A minibinder against a Bacteroidales DUF1573 domain-containing protein

Target sequence: MKTGLMSMGLIFMVFALRAQDFRIYSVNNGKGDAITISADTLNMGEIYLDNLSQQHGVVLIKLANSGKQPLLIRNVTGCCGTNVKSWPKAPVLPGKQSEIRVEFRIEPKPQRISRTVTIESNAQGKPVSTIHIVGVVMQRRQPNELLL

Starting 94-residue binder: GKQAKLRFFRRELRKAKAHLKRQQAKLARDIAEGKSPEKIAATKQLVFLAEILISLSNHLIELTENDGDPDELEEYTEAMKITAATYDALDAAN

Computed backbone of the complex, before any changes:
Amino acid sequence: MKTGLMSMGLIFMVFALRAQDFRIYSVNNGKGDAITISADTLNMGEIYLDNLSQQHGVVLIKLANSGKQPLLIRNVTGCCGTNVKSWPKAPVLPGKQSEIRVEFRIEPKPQRISRTVTIESNAQGKPVSTIHIVGVVMQRRQPNELLL
Amino acid sequence: GKQAKLRFFRRELRKAKAHLKRQQAKLARDIAEGKSPEKIAATKQLVFLAEILISLSNHLIELTENDGDPDELEEYTEAMKITAATYDALDAAN
Repeated sequence: MKTGLMSMGLIFMVFALRAQDFRIYSVNNGKGDAITISADTLNMGEIYLDNLSQQHGVVLIKLANSGKQPLLIRNVTGCCGTNVKSWPKAPVLPGKQSEIRVEFRIEPKPQRISRTVTIESNAQGKPVSTIHIVGVVMQRRQPNELLL
Repeated sequence: GKQAKLRFFRRELRKAKAHLKRQQAKLARDIAEGKSPEKIAATKQLVFLAEILISLSNHLIELTENDGDPDELEEYTEAMKITAATYDALDAAN
């Protein structure tokens, strides 16, 4: 079995048994803020306009080869103005880590962010992985304050 | 030395490219001829190993040309040798 057998009653074991040959274990924006990882979604959370910077559009995705063979990443592509700046061109050896850098422009206005990054690899069982980057740019909520 | 390592890695790259070309052609024939699923899977694995060998060899050439980290060079050389041995064993059995 390319994926390990499930163990009943252990939720974290189920997620581990779904594991690809690689695992995304840490994601940060260009300011160093952690981005929440939930399945295939990277959630930047809420970004207030008065704190918006170009670095919010920098996404640093750290991955590890959790398999037993070299991980060959064949291609990394972004959709709709999402620029893949770097990704590991050398095979990532078993137990080693590497990084994918993605950049996109965030317009200075209230909006929902929805971008995709597609990773093609020799990962067992899932040679194409689609990752969603989401977030919300908003004005600060002021329901009980005078605007001044 | 550096030049001897480059000659070795460049030879391995040429071999890996030939492996890939041969196994890709064989895969197409195996499918067209309706070979068993086991035979087709083995040829797919050989294509996969050849692709890894090409990437490892390219990285080793780059590391050697740029006087890269000797620990990284050693690590990737070992990975290439293990992968090549795996390829040879599967190819001989297939």

The site was mostly loop, including target P70, A90, P91, L93 and N122, with two basic residues, R74 and K96, on strands. The binder met it with helix 2, carrying F48 through H59, and helix 3, carrying E75, Y76 and A79. All structures and effects here were computed, and none was measured by experiment.

1. The first variant paired E75I with A79G. Both original residues lay against target L93, and E75 formed a salt bridge with target K96. In the predictions, the pair appeared to compromise binding severely. No reliable pose emerged, so the cause was uncertain: the lost charge and a helix-loosening glycine were both plausible.

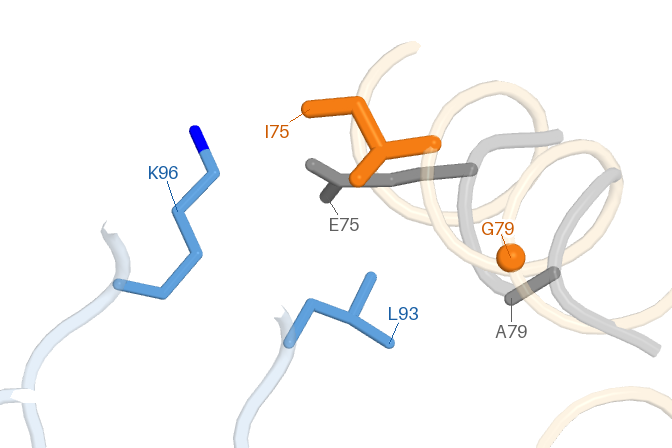
E75I and A79G beside target L93 and K96, with old side chains gray, new ones orange and target residues blue. These views use one predicted model apiece and draw its polar contacts as dashes; the text goes by what most predictions agree on, which may be fewer bonds.

2. L56I altered a helix 2 leucine resting on target P91. Predicted affinity was essentially neither gained nor lost, and the start remained the incumbent. Isoleucine touched the same proline, so moving the branch point apparently added nothing.

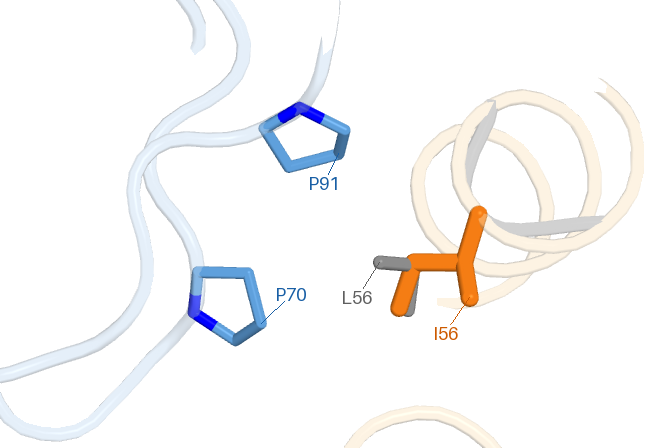
L56I near target P70 and P91, with the old binder laid onto the new pose.

3. I52L and S55A came together on helix 2, where I52 touched target P70 and S55 touched target P91. The binder bearing both was predicted to outperform the incumbent and replaced it. L52 now spanned target P70 and P91, while A55 added target L72. Fuller nonpolar coverage probably helped, though neither swap could be credited alone.

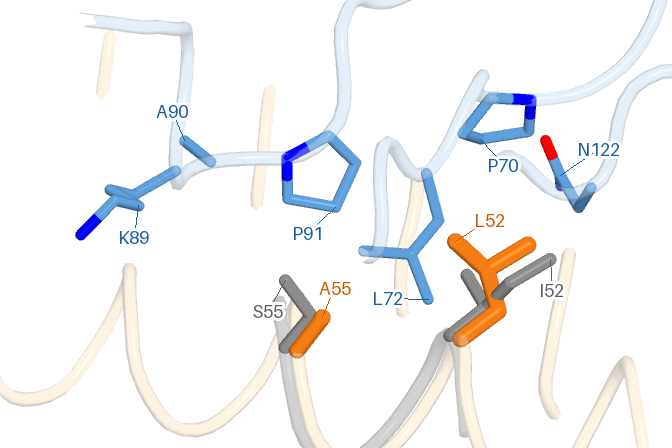
I52L and S55A among target P70, L72, K89, A90, P91 and N122.

4. L52G removed the side chain spanning those two prolines. It appeared to damage modelled binding badly. Glycine only grazed target L72, and new contacts from binder Q45 and L56 did not compensate. The swap likely left a hole in the interface and may also have loosened the helix.

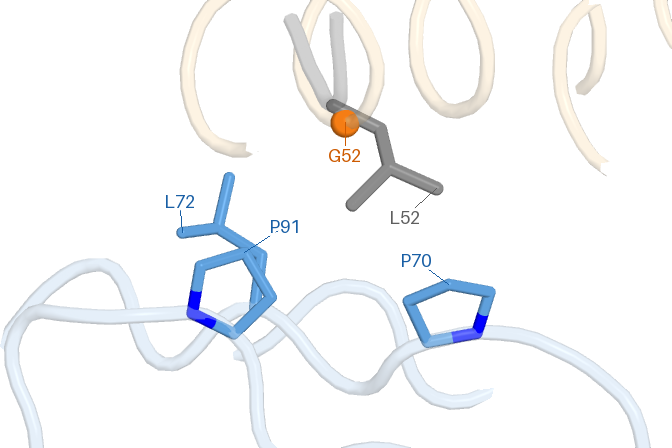
L52G with target P70, L72 and P91.

5. Y76D replaced the helix 3 tyrosine that lay on target P91 and L93 and hydrogen-bonded to the P91 backbone. As a result, much predicted affinity was lost. The variant had no dependable pose, but aspartate is short, lacks a ring and ordinarily cannot donate to a backbone carbonyl, so it presumably filled neither role.

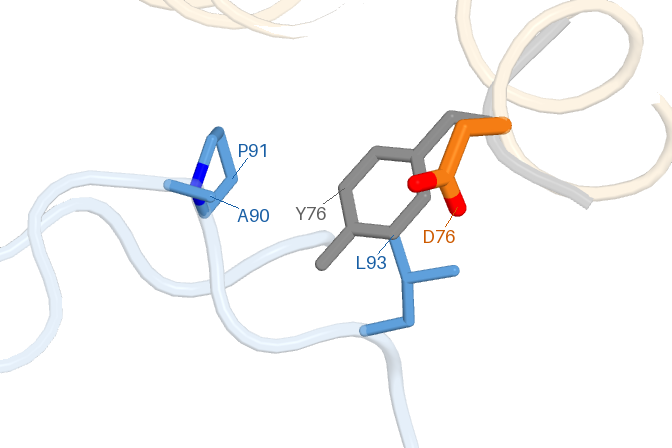
Y76D near target A90, P91 and L93, with the variant laid onto the earlier design's pose.

6. F48Y added a hydroxyl to the ring touching target Q69 and N122. The binder bearing it was predicted to perform like the incumbent, so phenylalanine stayed. Tyrosine hydrogen-bonded to N122 but left Q69, perhaps an even trade.

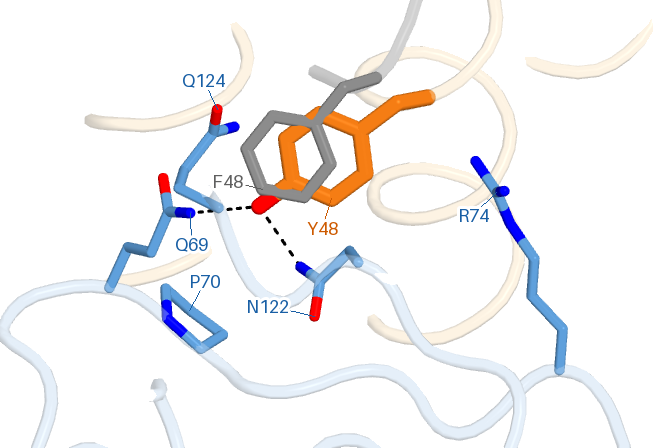
F48Y with target Q69, P70, R74, N122 and Q124.

7. A55V enlarged the alanine against target L72 and P91. By the calculations, it appeared to weaken binding. Valine kept both partners and found no others, while binder F48 lost target Q69. A bulkier, beta-branched residue probably fitted this helical position less comfortably.

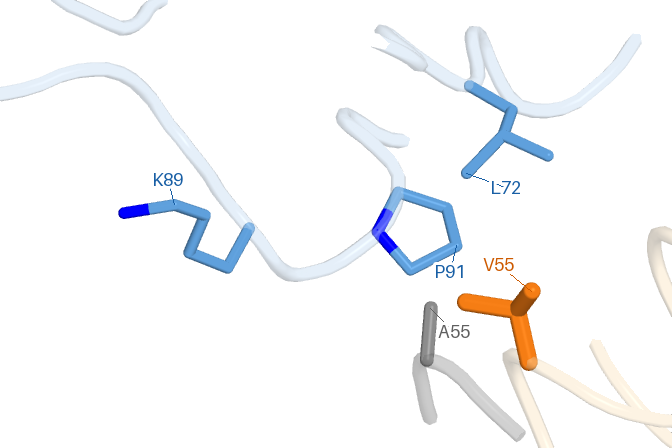
A55V beside target L72, K89 and P91.

8. L56W put an indole in place of the leucine on target P91. Computed affinity fell as a result. Tryptophan reached target P70, P91 and L93, but the binder shifted. Although its E51 gained target L72, its F48, A55 and Y76 lost their packing against target Q69, L72 and P91, respectively. The ring seemed to make room at its neighbours' expense.

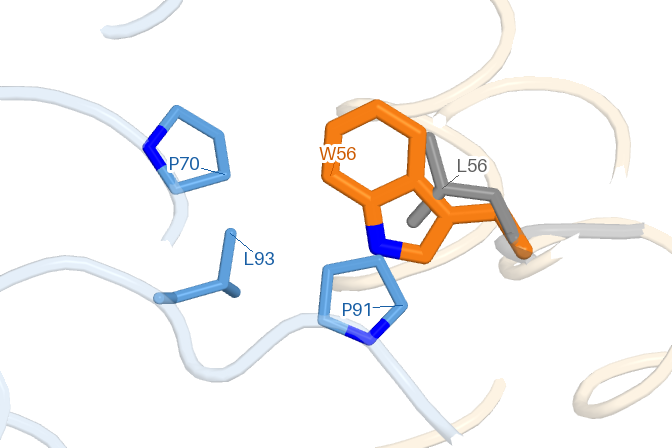
L56W near target P70, P91 and L93, with the old binder superposed on the new pose.

9. Y76R exchanged the tyrosine that both covered target P91 and bonded to its backbone. This binder underperformed the incumbent in the predictions. In a shifted pose, arginine retained the hydrogen bond and the contact with target L93 but no longer lay against P91, suggesting that the aromatic ring mattered beyond the bond.

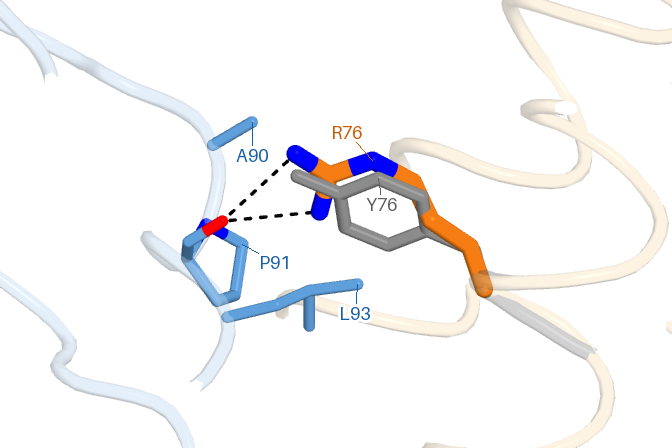
Y76R near target A90, P91 and L93, with the old binder laid onto the new pose.

10. L56F returned to the leucine whose only partner was target P91. It appeared to boost modelled binding and was carried forward. Phenylalanine reached target P70, P91 and L93, as tryptophan had, and cost binder F48 and A55 the same contacts. Here, however, the pose held and binder Y76 stayed on the proline, probably because the smaller ring fitted.

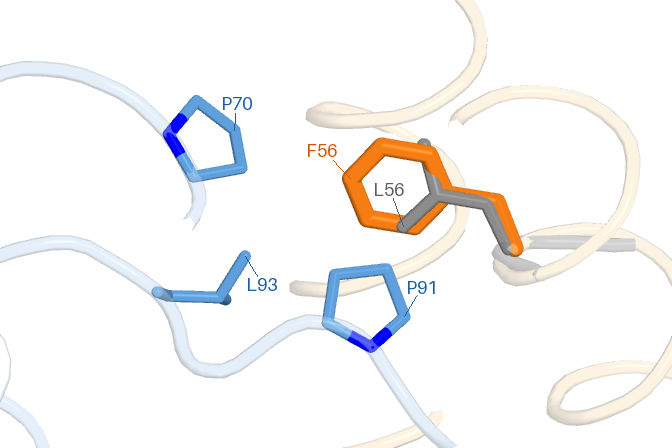
L56F against target P70, P91 and L93, with the old binder superposed on the new pose.

11. Q45W and Y76I changed a helix 2 glutamine, by then touching target L17, and the tyrosine on target P91 and L93. With these swaps, predicted affinity dropped sharply. W45 met target Q69 and Q124, while I76 kept only L93. The earlier tyrosine swaps made the lost P91 interactions the likelier cause, though Q45W was never tried alone.

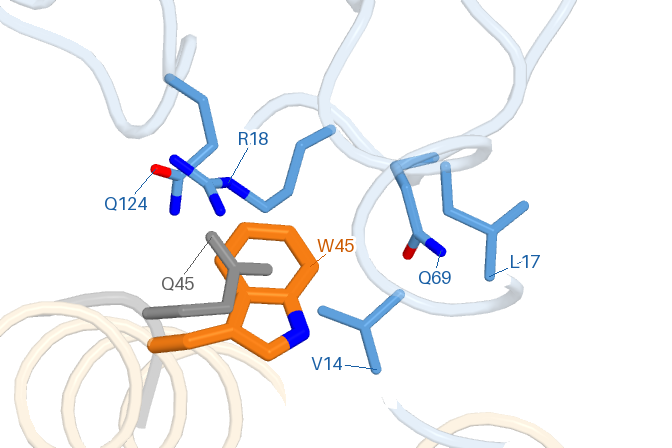
Q45W with target V14, L17, R18, Q69 and Q124.

12. L90I lay late in helix 3, where the leucine had no stable target contact. The binder bearing it roughly matched the incumbent in the calculations and was not retained. Isoleucine found no lasting partner either.

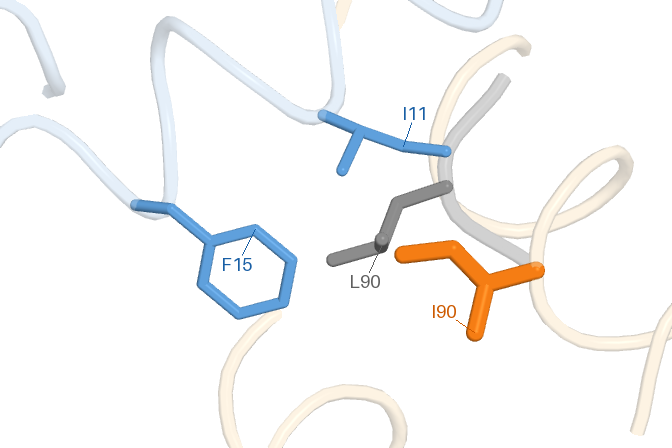
L90I with target I11 and F15.

13. A89T changed the adjacent binder alanine, also without a steady partner. It appeared neutral for predicted binding and was set aside. The pose moved, but threonine remained unengaged.

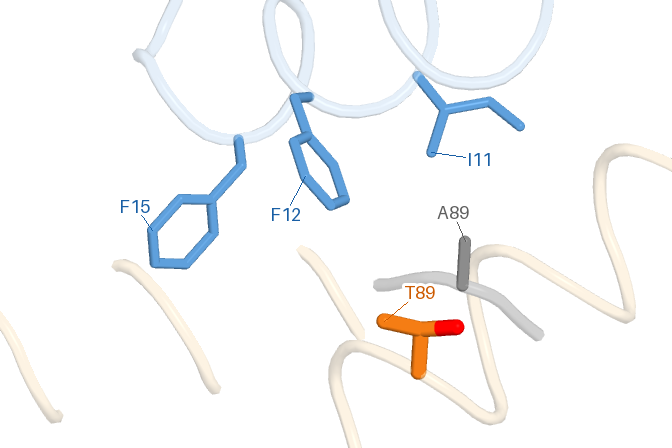
A89T with target I11, F12 and F15.

14. T86E put a charge on helix 3, replacing a threonine that made no consistent target contact. Computed affinity was about unchanged, and the incumbent stood. Glutamate formed no stable interaction, which probably explained the indifference.

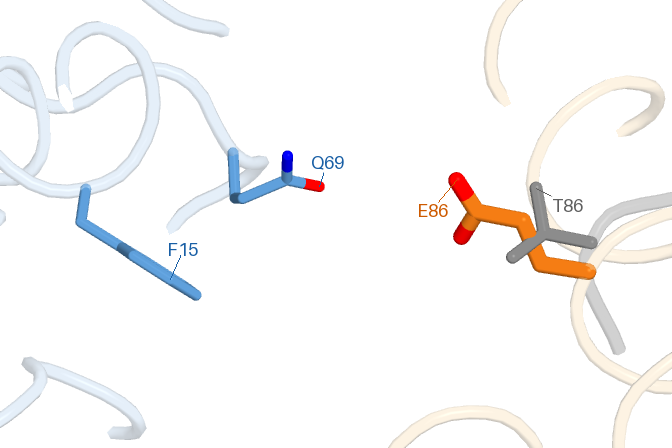
T86E with target F15 and Q69.

15. A93S altered the binder's penultimate residue, which had no regular contact with the target. The variant was predicted to perform like the incumbent and went no further. Serine likewise lacked a steady partner.

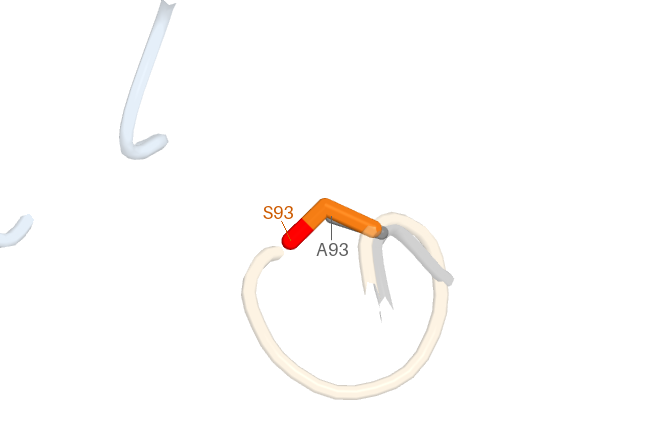
A93S, with the old binder laid onto the new pose and no target residue close enough to draw.

16. E51S and A93F replaced the helix 2 glutamate salt-bridged to target R74 and that same unengaged alanine. Together they appeared neutral for modelled binding, and neither was kept. The binder shifted, S51 only brushed target L72 and R74, and F93 found no stable contact. The bridge may have been worth little, although the paired swap and the movement left that uncertain.

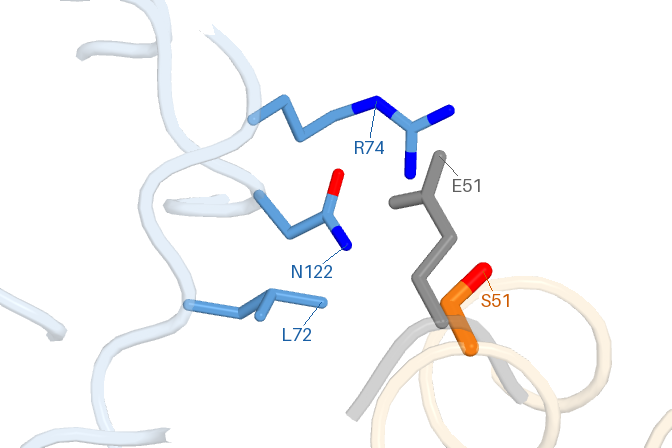
E51S beside target L72, R74 and N122.

17. E75S shortened the glutamate that lay on target L93 and paired with target K96. The result was a large loss of predicted affinity. Serine scarcely reached L93, the salt bridge disappeared and the pose moved. Consistent with the first variant, this position seemed to need glutamate's reach and charge.

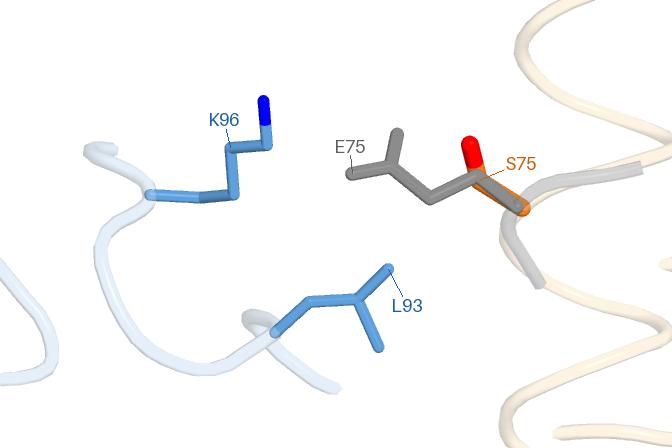
E75S beside target L93 and K96.

18. F48T replaced the phenylalanine, now resting on target Q20 and N122, with a small polar residue. The binder bearing it was predicted to outperform the incumbent and succeeded it. Threonine kept N122 and hydrogen-bonded to target R74, while binder L52 gained target L72. Unlike tyrosine, it offered a hydroxyl with little bulk, which may have let the helix settle better.

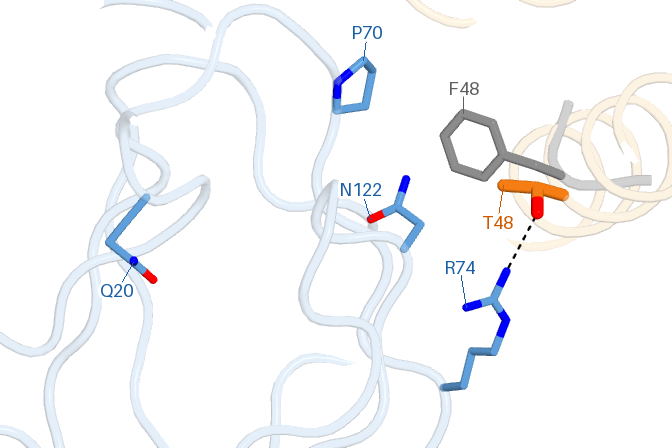
F48T with target Q20, P70, R74 and N122.

The best design carried F48T, I52L, S55A and L56F. It ranked far above the start in the predictions, and its interface was modelled with confidence.

Final sequence: GKQAKLRFFRRELRKAKAHLKRQQAKLARDIAEGKSPEKIAATKQLVTLAELLIAFSNHLIELTENDGDPDELEEYTEAMKITAATYDALDAAN

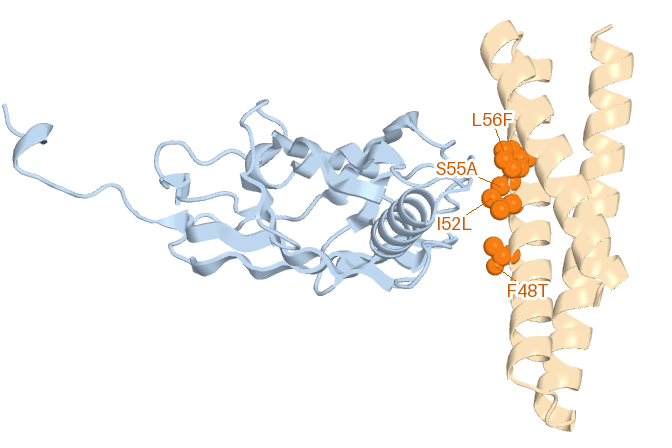
The final complex, with the target pale blue, the binder pale orange and side chains that differ from the start as orange spheres.

Overall, the predictions favored close nonpolar packing over the target's P70, L72, P91 and L93. On binder helix 2, that meant leucine at 52, a small alanine at 55 and phenylalanine at 56, with threonine at 48 bonding to target R74. On helix 3, they favored tyrosine at 76, supplying both a ring and a hydrogen bond to the target backbone, and glutamate at 75, reaching target K96. The salt bridge from binder E51 looked more dispensable, and the swaps at 86, 89, 90 and 93 mattered little. The changes to avoid were emptying position 52, crowding 55 with valine or 56 with tryptophan, and giving up the binder's E75 or Y76.